# Refining a minibinder against a STAS/SEC14 domain-containing protein

The target is a STAS/SEC14 domain-containing protein, or possibly one domain of it. Its site consists largely of loops, with aromatic side chains set among polar and acidic ones.

Target sequence: MFKYRYAIEYKADFNEVILDLGIDSSLKNGYLITNSLGSDIFGDSATIQEEVGKLIELLKGKIKLYEGGGNVNLIRSDKFFTNFEDIFAEDDEENRTCEIEKVEYVKILLLWAKENFKYKSQRGVIMKEEAEGALDWIKKIHIEICEIERQQVEW

Starting binder, 92 residues: RRLRPLPGPDGRPPAVWVYLDDQGRFIPFRLTREGDTARLKASPKNLADMTDETADALAVVAEAFLAGRLPPDASLSADSPAELRERLERAR

In silico complex, binder last:
């Protein structure tokens, strides 16, 4: 279960799902994650699979660092956390960053991806078969995340 | 063709807008006033791939920004850069 509060908003003008993470005060600058979902991580299956795949490798210890993003935020994932840094922040502004646990980032990314594929299929933007394939993949990853979390608790 | 803000920190005006072009491409950008001109910051890929129509639309937004006519919560739909200019003039 994802530990932070969120809201889901459907934007018909963009055929997009917005996952508002700015409403939880315990997740400082959560709006940065909201901005990356759709602007750094696009809602196509290949992009989502690549991002999730790297995060799974990090969670398993197969790699130690992953850097991504570059459209609105720099996204850096290490052993414990994923950090989102606003690339539009000016030198005279406070650092605009958001840090979240890697496993929680994977969970919210999968939640956003699931809602996004369902909405785009409903809107007719993607074929039903494409959405079904992506949703099946998301189910498999959810199972893998649950297994990774179980193993971490047993330590 | 749409212009909308990306949310900023609570209690602060948005610093970044998204322009959605007629190809469905998202173009996030920031405008900063430098004297009598505006500096537009966007990713190198978006700048390299920009169409003439998109460049015209962003110039319209920059002109409105310099004139103080770009609302911090601007969210506008337009069919052309000319219509975008008209709508920004009304939104002041």
């Amino acid at each position: 279960m994802f530990k932070y509060r969120y809201a889901i908003e459907y934007k018909a003008d963009f055929n997009e799902v917005i996952l508002d993470l700015g409403i939880d005060s315990s997740l400082k600058n959560g709006y940065l994650i909201t901005n990356s979902l759709g602007s750094d991580i696009f809602g196509d299956s290949a992009t989502i699979q690549e991002e999730v795949g790297k995060l799974i490798e990090l969670l398993k210890g197969k790699i130690k660092l992953y850097e991504g993003g570059g459209n609105v935020n720099l996204i850096r994932s290490d052993k414990f956390f994923t950090n989102f840094e606003d690339i539009f922040a000016e030198d005279d502004e406070e650092n605009r960053t958001c840090e979240i646990e890697k496993v929680e980032y994977v969970k919210i990314l999968l939640l956003w991806a699931k809602e996004n594929f369902k909405y785009k299929s409903q809107r007719g933007v993607i074929m039903k078969e494409e959405a079904e394939g992506a949703l099946d993949w998301i189910k498999k990853i959810h199972i893998e995340i649950c297994e990774i979390e179980r193993q971490q608790v047993e330590w | 063709r749409r212009l909308r803000p990306l949310p900023g920190p609570d209690g602060r005006p948005p610093a970044v807008w998204v322009y959605l072009d007629d190809q469905g491409r998202f173009i996030p950008f920031r405008l900063t006033r430098e004297g009598d001109t505006a500096r537009l910051k966007a990713s190198p890929k978006n700048l390299a791939d920009m169409t003439d129509e998109t460049a015209d639309a962003l110039a319209v937004v920059a002109e409105a920004f310099l004139a103080g006519r770009l609302p911090p919560d601007a969210s506008l739909s337009a069919d052309s850069p000319a219509e975008l200019r008209e709508r920004l003039e009304r939104a002041r």

Every structure and binding outcome here is computed, and none is measured.

Initially, the binder's N-terminal loop touches target F14, E16 and Y31, its strands gather around target F88, and its first helix reaches target N71. Each design is made from, and compared with, the best so far, called the template. All swaps are in the binder.

## Design 1

The swaps, all in strands, are A to Y at position 15, F to K at position 29 and R to M at position 30. Binder A15 has no steady contact and F29 grazes target F88. Binder R30 rests on that ring, hydrogen-bonds to its backbone and pairs with target E93.

Predicted affinity is far lower than the template's. No reliable pose emerges, but losing arginine's polar contacts is a plausible cause.

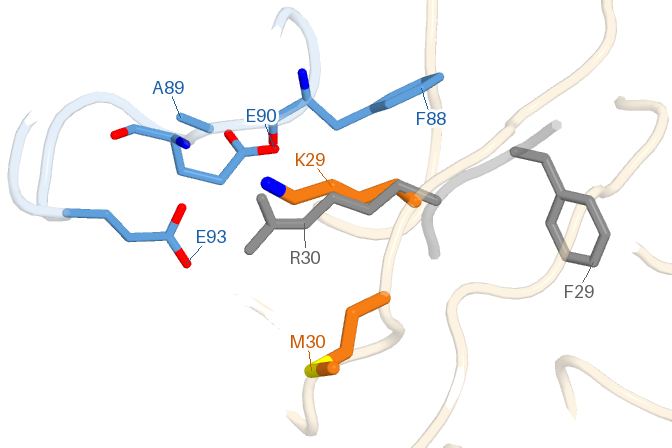
Swaps at positions 29 and 30 overlaid on the template's pose, with old side chains gray, new ones orange and target F88, E90 and E93 blue. Dashes in these pictures mark polar contacts in a single prediction; the text goes by what most predictions agree on, which may be fewer bonds.

## Design 2

This design swaps L to E at position 6, F to P at position 26 and D to E at position 49. Binder L6 brushes target N35 and V72, binder F26 lies against target G38, and helical D49 has no lasting contact.

Together they produce looser predicted binding, and are dropped. The pose is uncertain, though proline, lacking a backbone NH, may disturb the second strand.

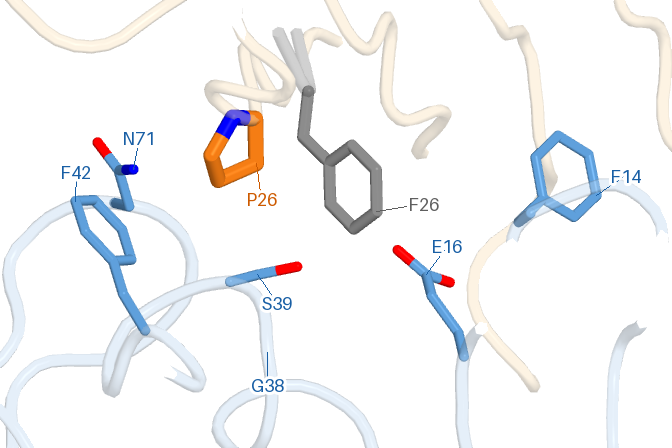
F to P at position 26, with target G38, S39, F42 and N71.

## Design 3

The swap is P to V at position 7, where the loop proline only skims target Y31 and N35.

Computed affinity comes out far ahead, making this the template. Binder V7 forms a backbone hydrogen bond to target N35, probably because valine supplies the NH that proline lacks. Nearby, binder R4 and P5 settle against target I18 and F14, respectively.

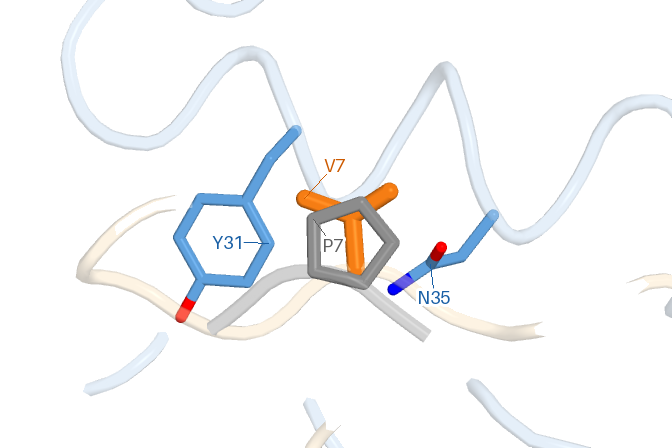
P to V at position 7, with target Y31 and N35.

## Design 4

Next is R to P at position 2, replacing a loop arginine that leans on target F14.

This swap compromises predicted affinity, so the template stays. The proline meets target D13 instead, and binder L3 leaves target S39. Poorer packing at the loop's start may be responsible.

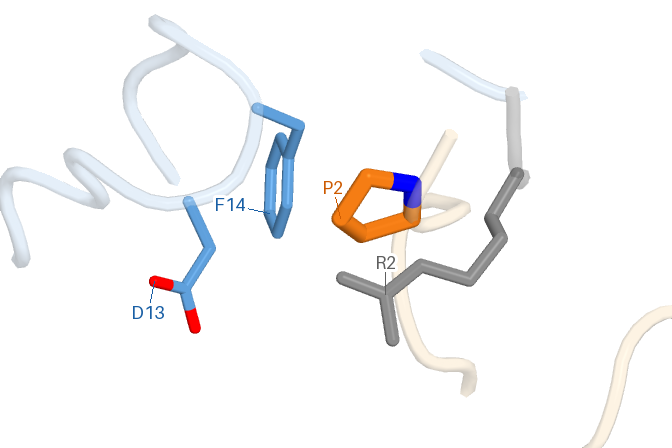
R to P at position 2, with target D13 and F14.

## Design 5

The swaps are G to S at position 8, D to E at position 10 and A to L at position 74. In the binder's loop, G8 grazes target Y31, while neither D10 nor the fourth strand's A74 has a steady contact.

The binder is now expected to bind more strongly, and becomes the template. No new residue holds the target, but binder L6 gains packing on target F88, V7 on target Y31, and R12 a salt bridge to target D86. The benefit seems indirect and cannot be assigned to one swap.

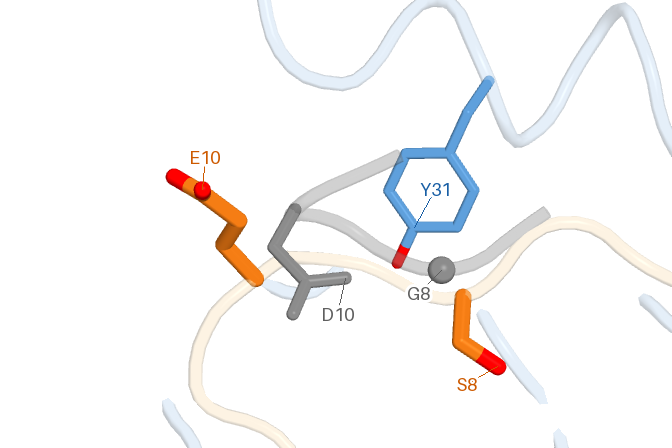
G to S at position 8 and D to E at position 10, with target Y31.

## Design 6

This design combines R to M at position 1, P to K at position 9 and K to T at position 41. Binder R1 has no stable partner and P9 sits on target Y31. Binder K41, in the third strand, packs against target F88, hydrogen-bonds to target A89's backbone and pairs with target D91.

These swaps push modelled binding sharply downward and are discarded. Binder K9 still meets target Y31, but T41 hardly reaches target F88, and the pose shifts. Threonine's shorter, uncharged side chain may contribute.

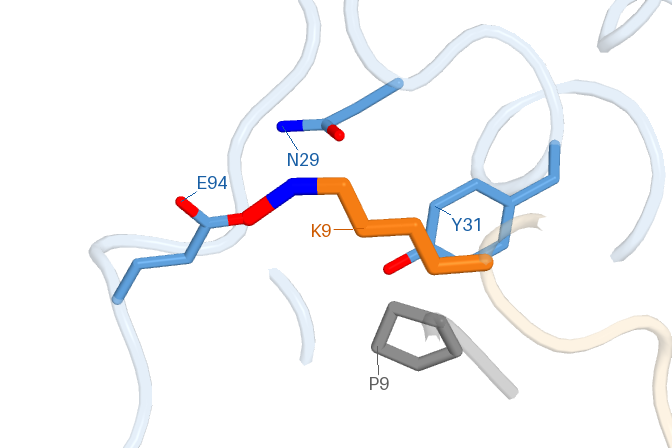
P to K at position 9, with target N29, Y31 and E94.

## Design 7

The swaps are R to N at position 1, R to I at position 4 and K to A at position 41. Binder R1 and K41 start as in Design 6. Binder R4 lies against target F14 and I18 and hydrogen-bonds to the backbone of target T34 and L37.

Computed affinity is far lower, leaving the template unchanged. There is no dependable pose, but neither isoleucine nor alanine can reproduce the old side-chain hydrogen bonds, a likely cost.

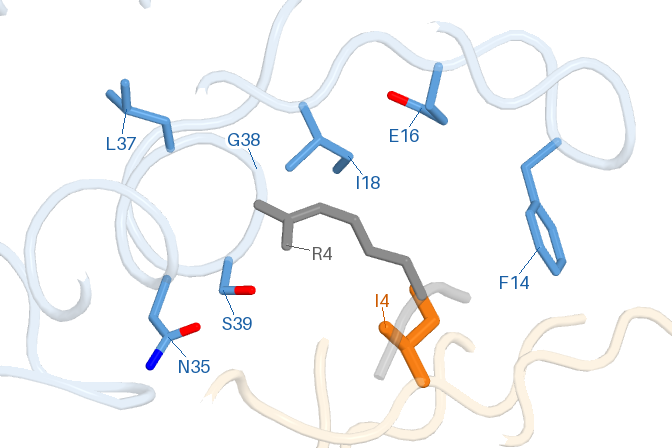
R to I at position 4, with target F14, E16, I18 and L37.

## Design 8

The lone swap is D to T at position 49, a first-helix residue without steady target contact.

It produces much looser predicted binding and is dropped. Threonine also makes no lasting contact, yet the pose shifts, and binder R4 and P5 lose some of their hold. Local contacts do not explain why.

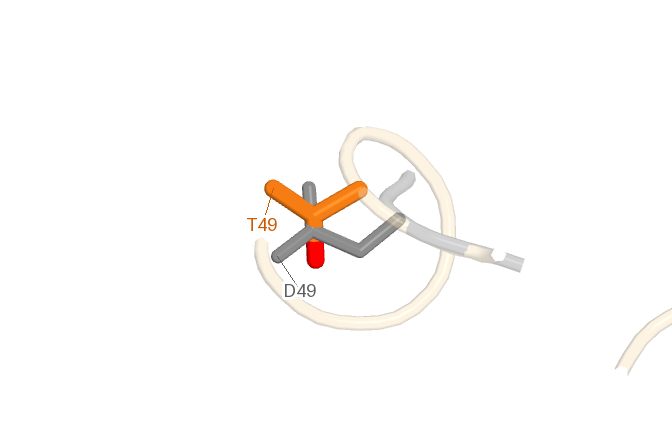
D to T at position 49, with the old binder overlaid on the new pose and no target residue near enough to draw.

## Design 9

This design swaps R to Y at position 12, P to Y at position 28 and A to F at position 42. Binder R12 pairs with target D86 and E93, P28 nestles against target N71, V72 and F88, and A42 brushes target I87 and F88.

Modelled affinity comes out far behind, so the template stands. In a different pose, binder Y28 packs and hydrogen-bonds with target N71, while its Y12 and F42 find no steady partners. Lost charge pairing and added bulk could both matter.

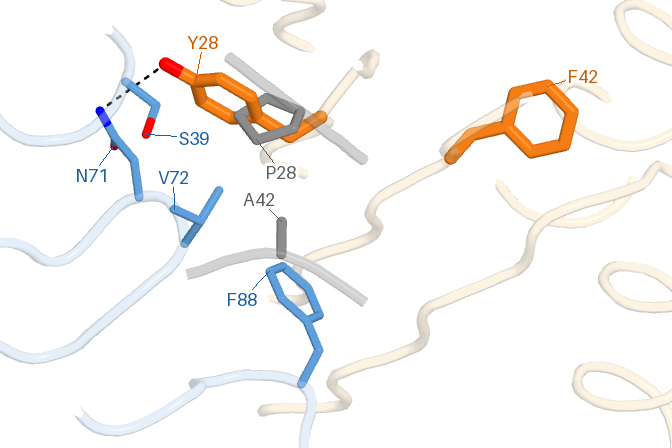
P to Y at position 28 and A to F at position 42, with target N71, V72 and F88.

## Design 10

The swaps are R to K at position 1, R to P at position 4 and R to K at position 39. Binder R1 is unengaged, R4 grips target F14, I18, T34 and L37, and R39 pairs with target D91.

Predicted affinity is badly compromised, and nothing carries forward. Binder P4 only skims arginine's former site, K39 grazes target E90, and R12 loses its salt bridges. As in Design 7, losing R4's hydrogen bonds is a suspect.

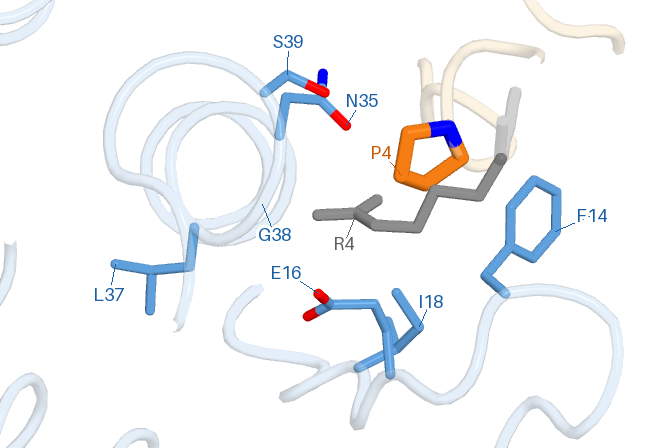
R to P at position 4, with target F14, I18, G38 and S39.

## Design 11

This design combines R to P at position 2, F to S at position 26 and V to A at position 60. Binder R2 now only grazes target F14. Binder F26 covers target S39 and F42 and makes a backbone hydrogen bond to target N71, while helical V60 has no steady contact.

Following these swaps, the binder is predicted to bind more strongly, and becomes the template. Binder S26 keeps the backbone bond, P2 brushes target D13 and F14, and A60 stays off the interface. Binder R4 gains a hydrogen bond to target V17's backbone, but it also did so in Design 4, where P2 alone was unfavorable. The cause of the gain is unclear.

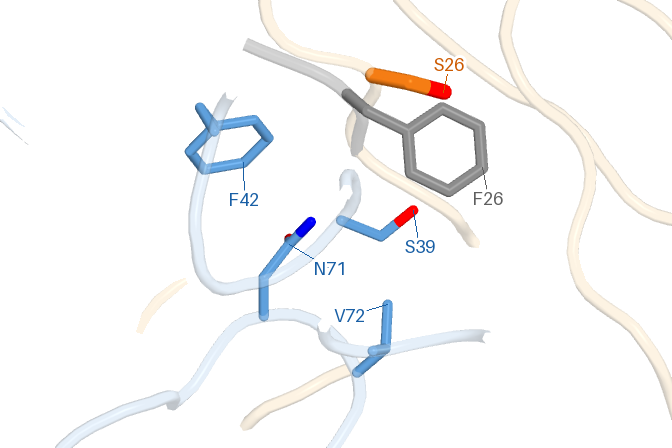
F to S at position 26, with target S39, F42 and N71.

## Design 12

The swaps are L to E at position 6, P to A at position 28 and S to D at position 75. Binder L6 and P28 both rest on target V72 and F88, L6 also meets target N35, and S75 has no lasting contact.

They push computed binding steeply downward and are discarded. Binder E6 hydrogen-bonds to target S39, and A28's backbone to target N71, but neither packs against target F88. The new polar contacts apparently cannot repay the lost hydrophobic packing.

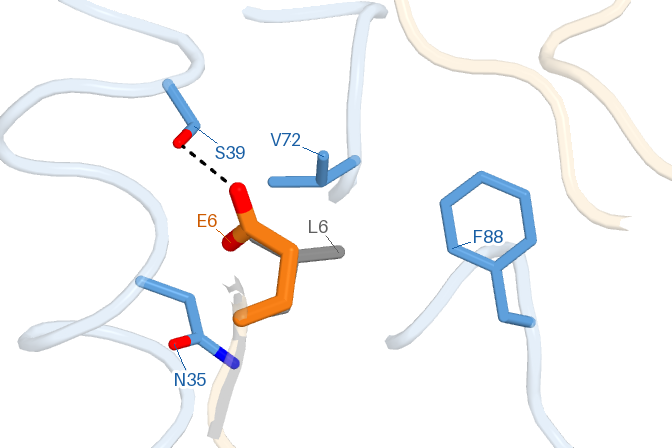
L to E at position 6, with target N35, S39, V72 and F88.

## Design 13

This design swaps V to P at position 7, N to D at position 46 and E to A at position 53. Binder V7's backbone hydrogen-bonds to target N35, N46 bonds to target N71, and helical E53 has no steady partner.

Expected affinity is far lower, so the template remains. No trustworthy pose results, but restoring proline undoes Design 3's swap and probably costs its backbone bond.

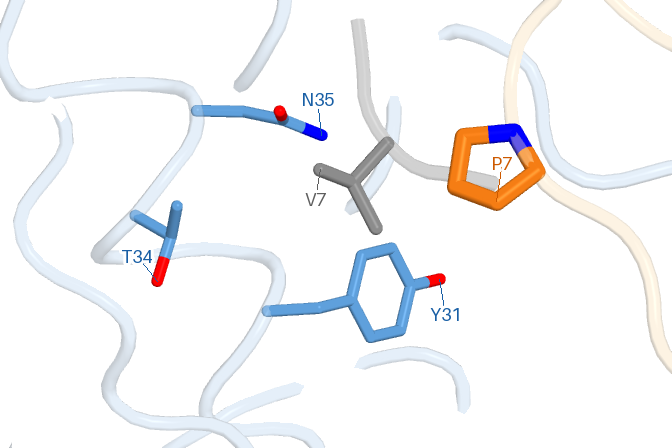
V to P at position 7, overlaid on the template's pose, with target Y31, T34 and N35.

## Design 14

The swaps are R to D at position 12, P to K at position 28 and K to T at position 41. Binder R12 pairs with target D86 and E93, close to target R96. Binder P28 touches target V72 and F88, and K41 holds target F88 and A89.

The combination produces much looser modelled binding and is dropped. Binder D12 pairs with target R96 but faces like-charged E93. Binder K28 hydrogen-bonds to target S39 while leaving F88, and T41 loses the bond to target A89. Charge repulsion and thinner packing may both contribute.

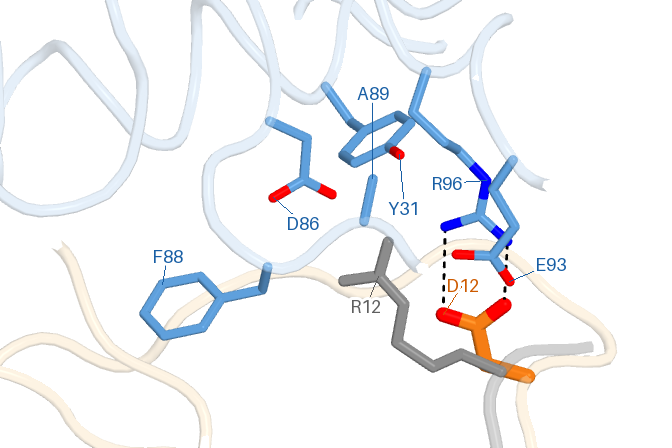
R to D at position 12, with target D86, E93 and R96.

## Design 15

The swap is N to Y at position 46, where the first helix hydrogen-bonds to target N71.

Predicted affinity comes out far behind the template's. Tyrosine keeps a hydrogen bond to target N71 and adds packing, but binder S43 leaves target I87 and R4 loses its bond to target V17. The larger ring may unsettle the wider fit.

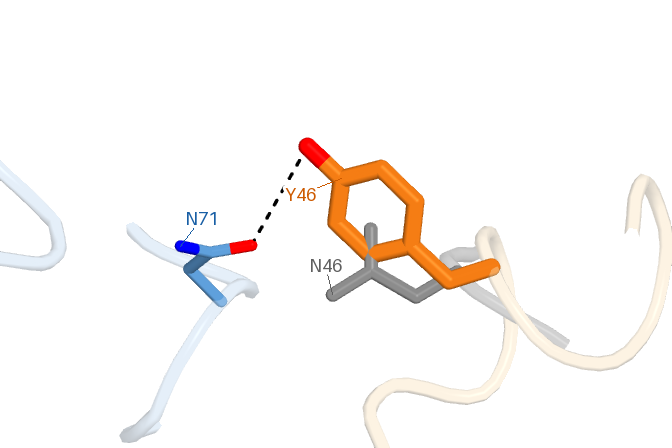
N to Y at position 46, with target N71.

## What the predictions favor

Design 11 is the best overall, with far stronger predicted binding than the start. It carries P2, V7, S8, E10, S26, A60 and L74.

Final sequence: RPLRPLVSPEGRPPAVWVYLDDQGRSIPFRLTREGDTARLKASPKNLADMTDETADALAAVAEAFLAGRLPPDLSLSADSPAELRERLERAR

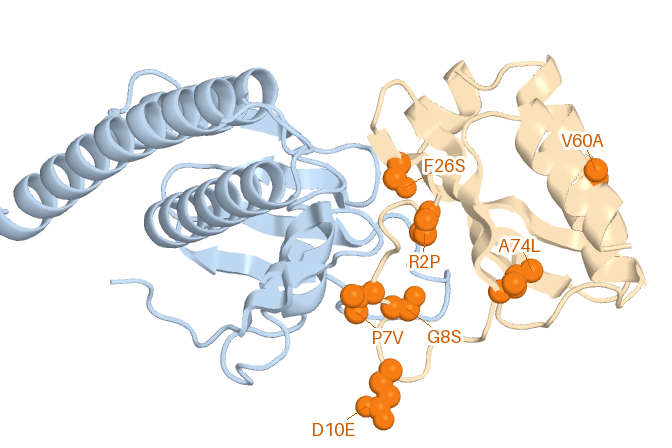
The final complex, with the target pale blue, the binder pale orange and side chains changed from the start as orange spheres.

The predictions favor a binder loop secured by hydrogen bonds, with valine at position 7 offering its backbone to target N35, and arginine at position 4 reaching target E16 and the backbone of V17 and L37. Against target V72 and F88, they favor nonpolar binder residues, L6 and P28, with the long K41 also lying on the ring. Binder position 12 suits a positive side chain facing target D86 and E93. Beside target N71, compact asparagine suits position 46, while serine suffices at position 26.

They disfavor proline at position 7, tyrosine at 46 and threonine at 49, each tested alone. Less certainly, because those swaps came in groups, they discourage replacing binder R4, R12, R30 or K41, placing proline at 26, or introducing charge at 6 or 28.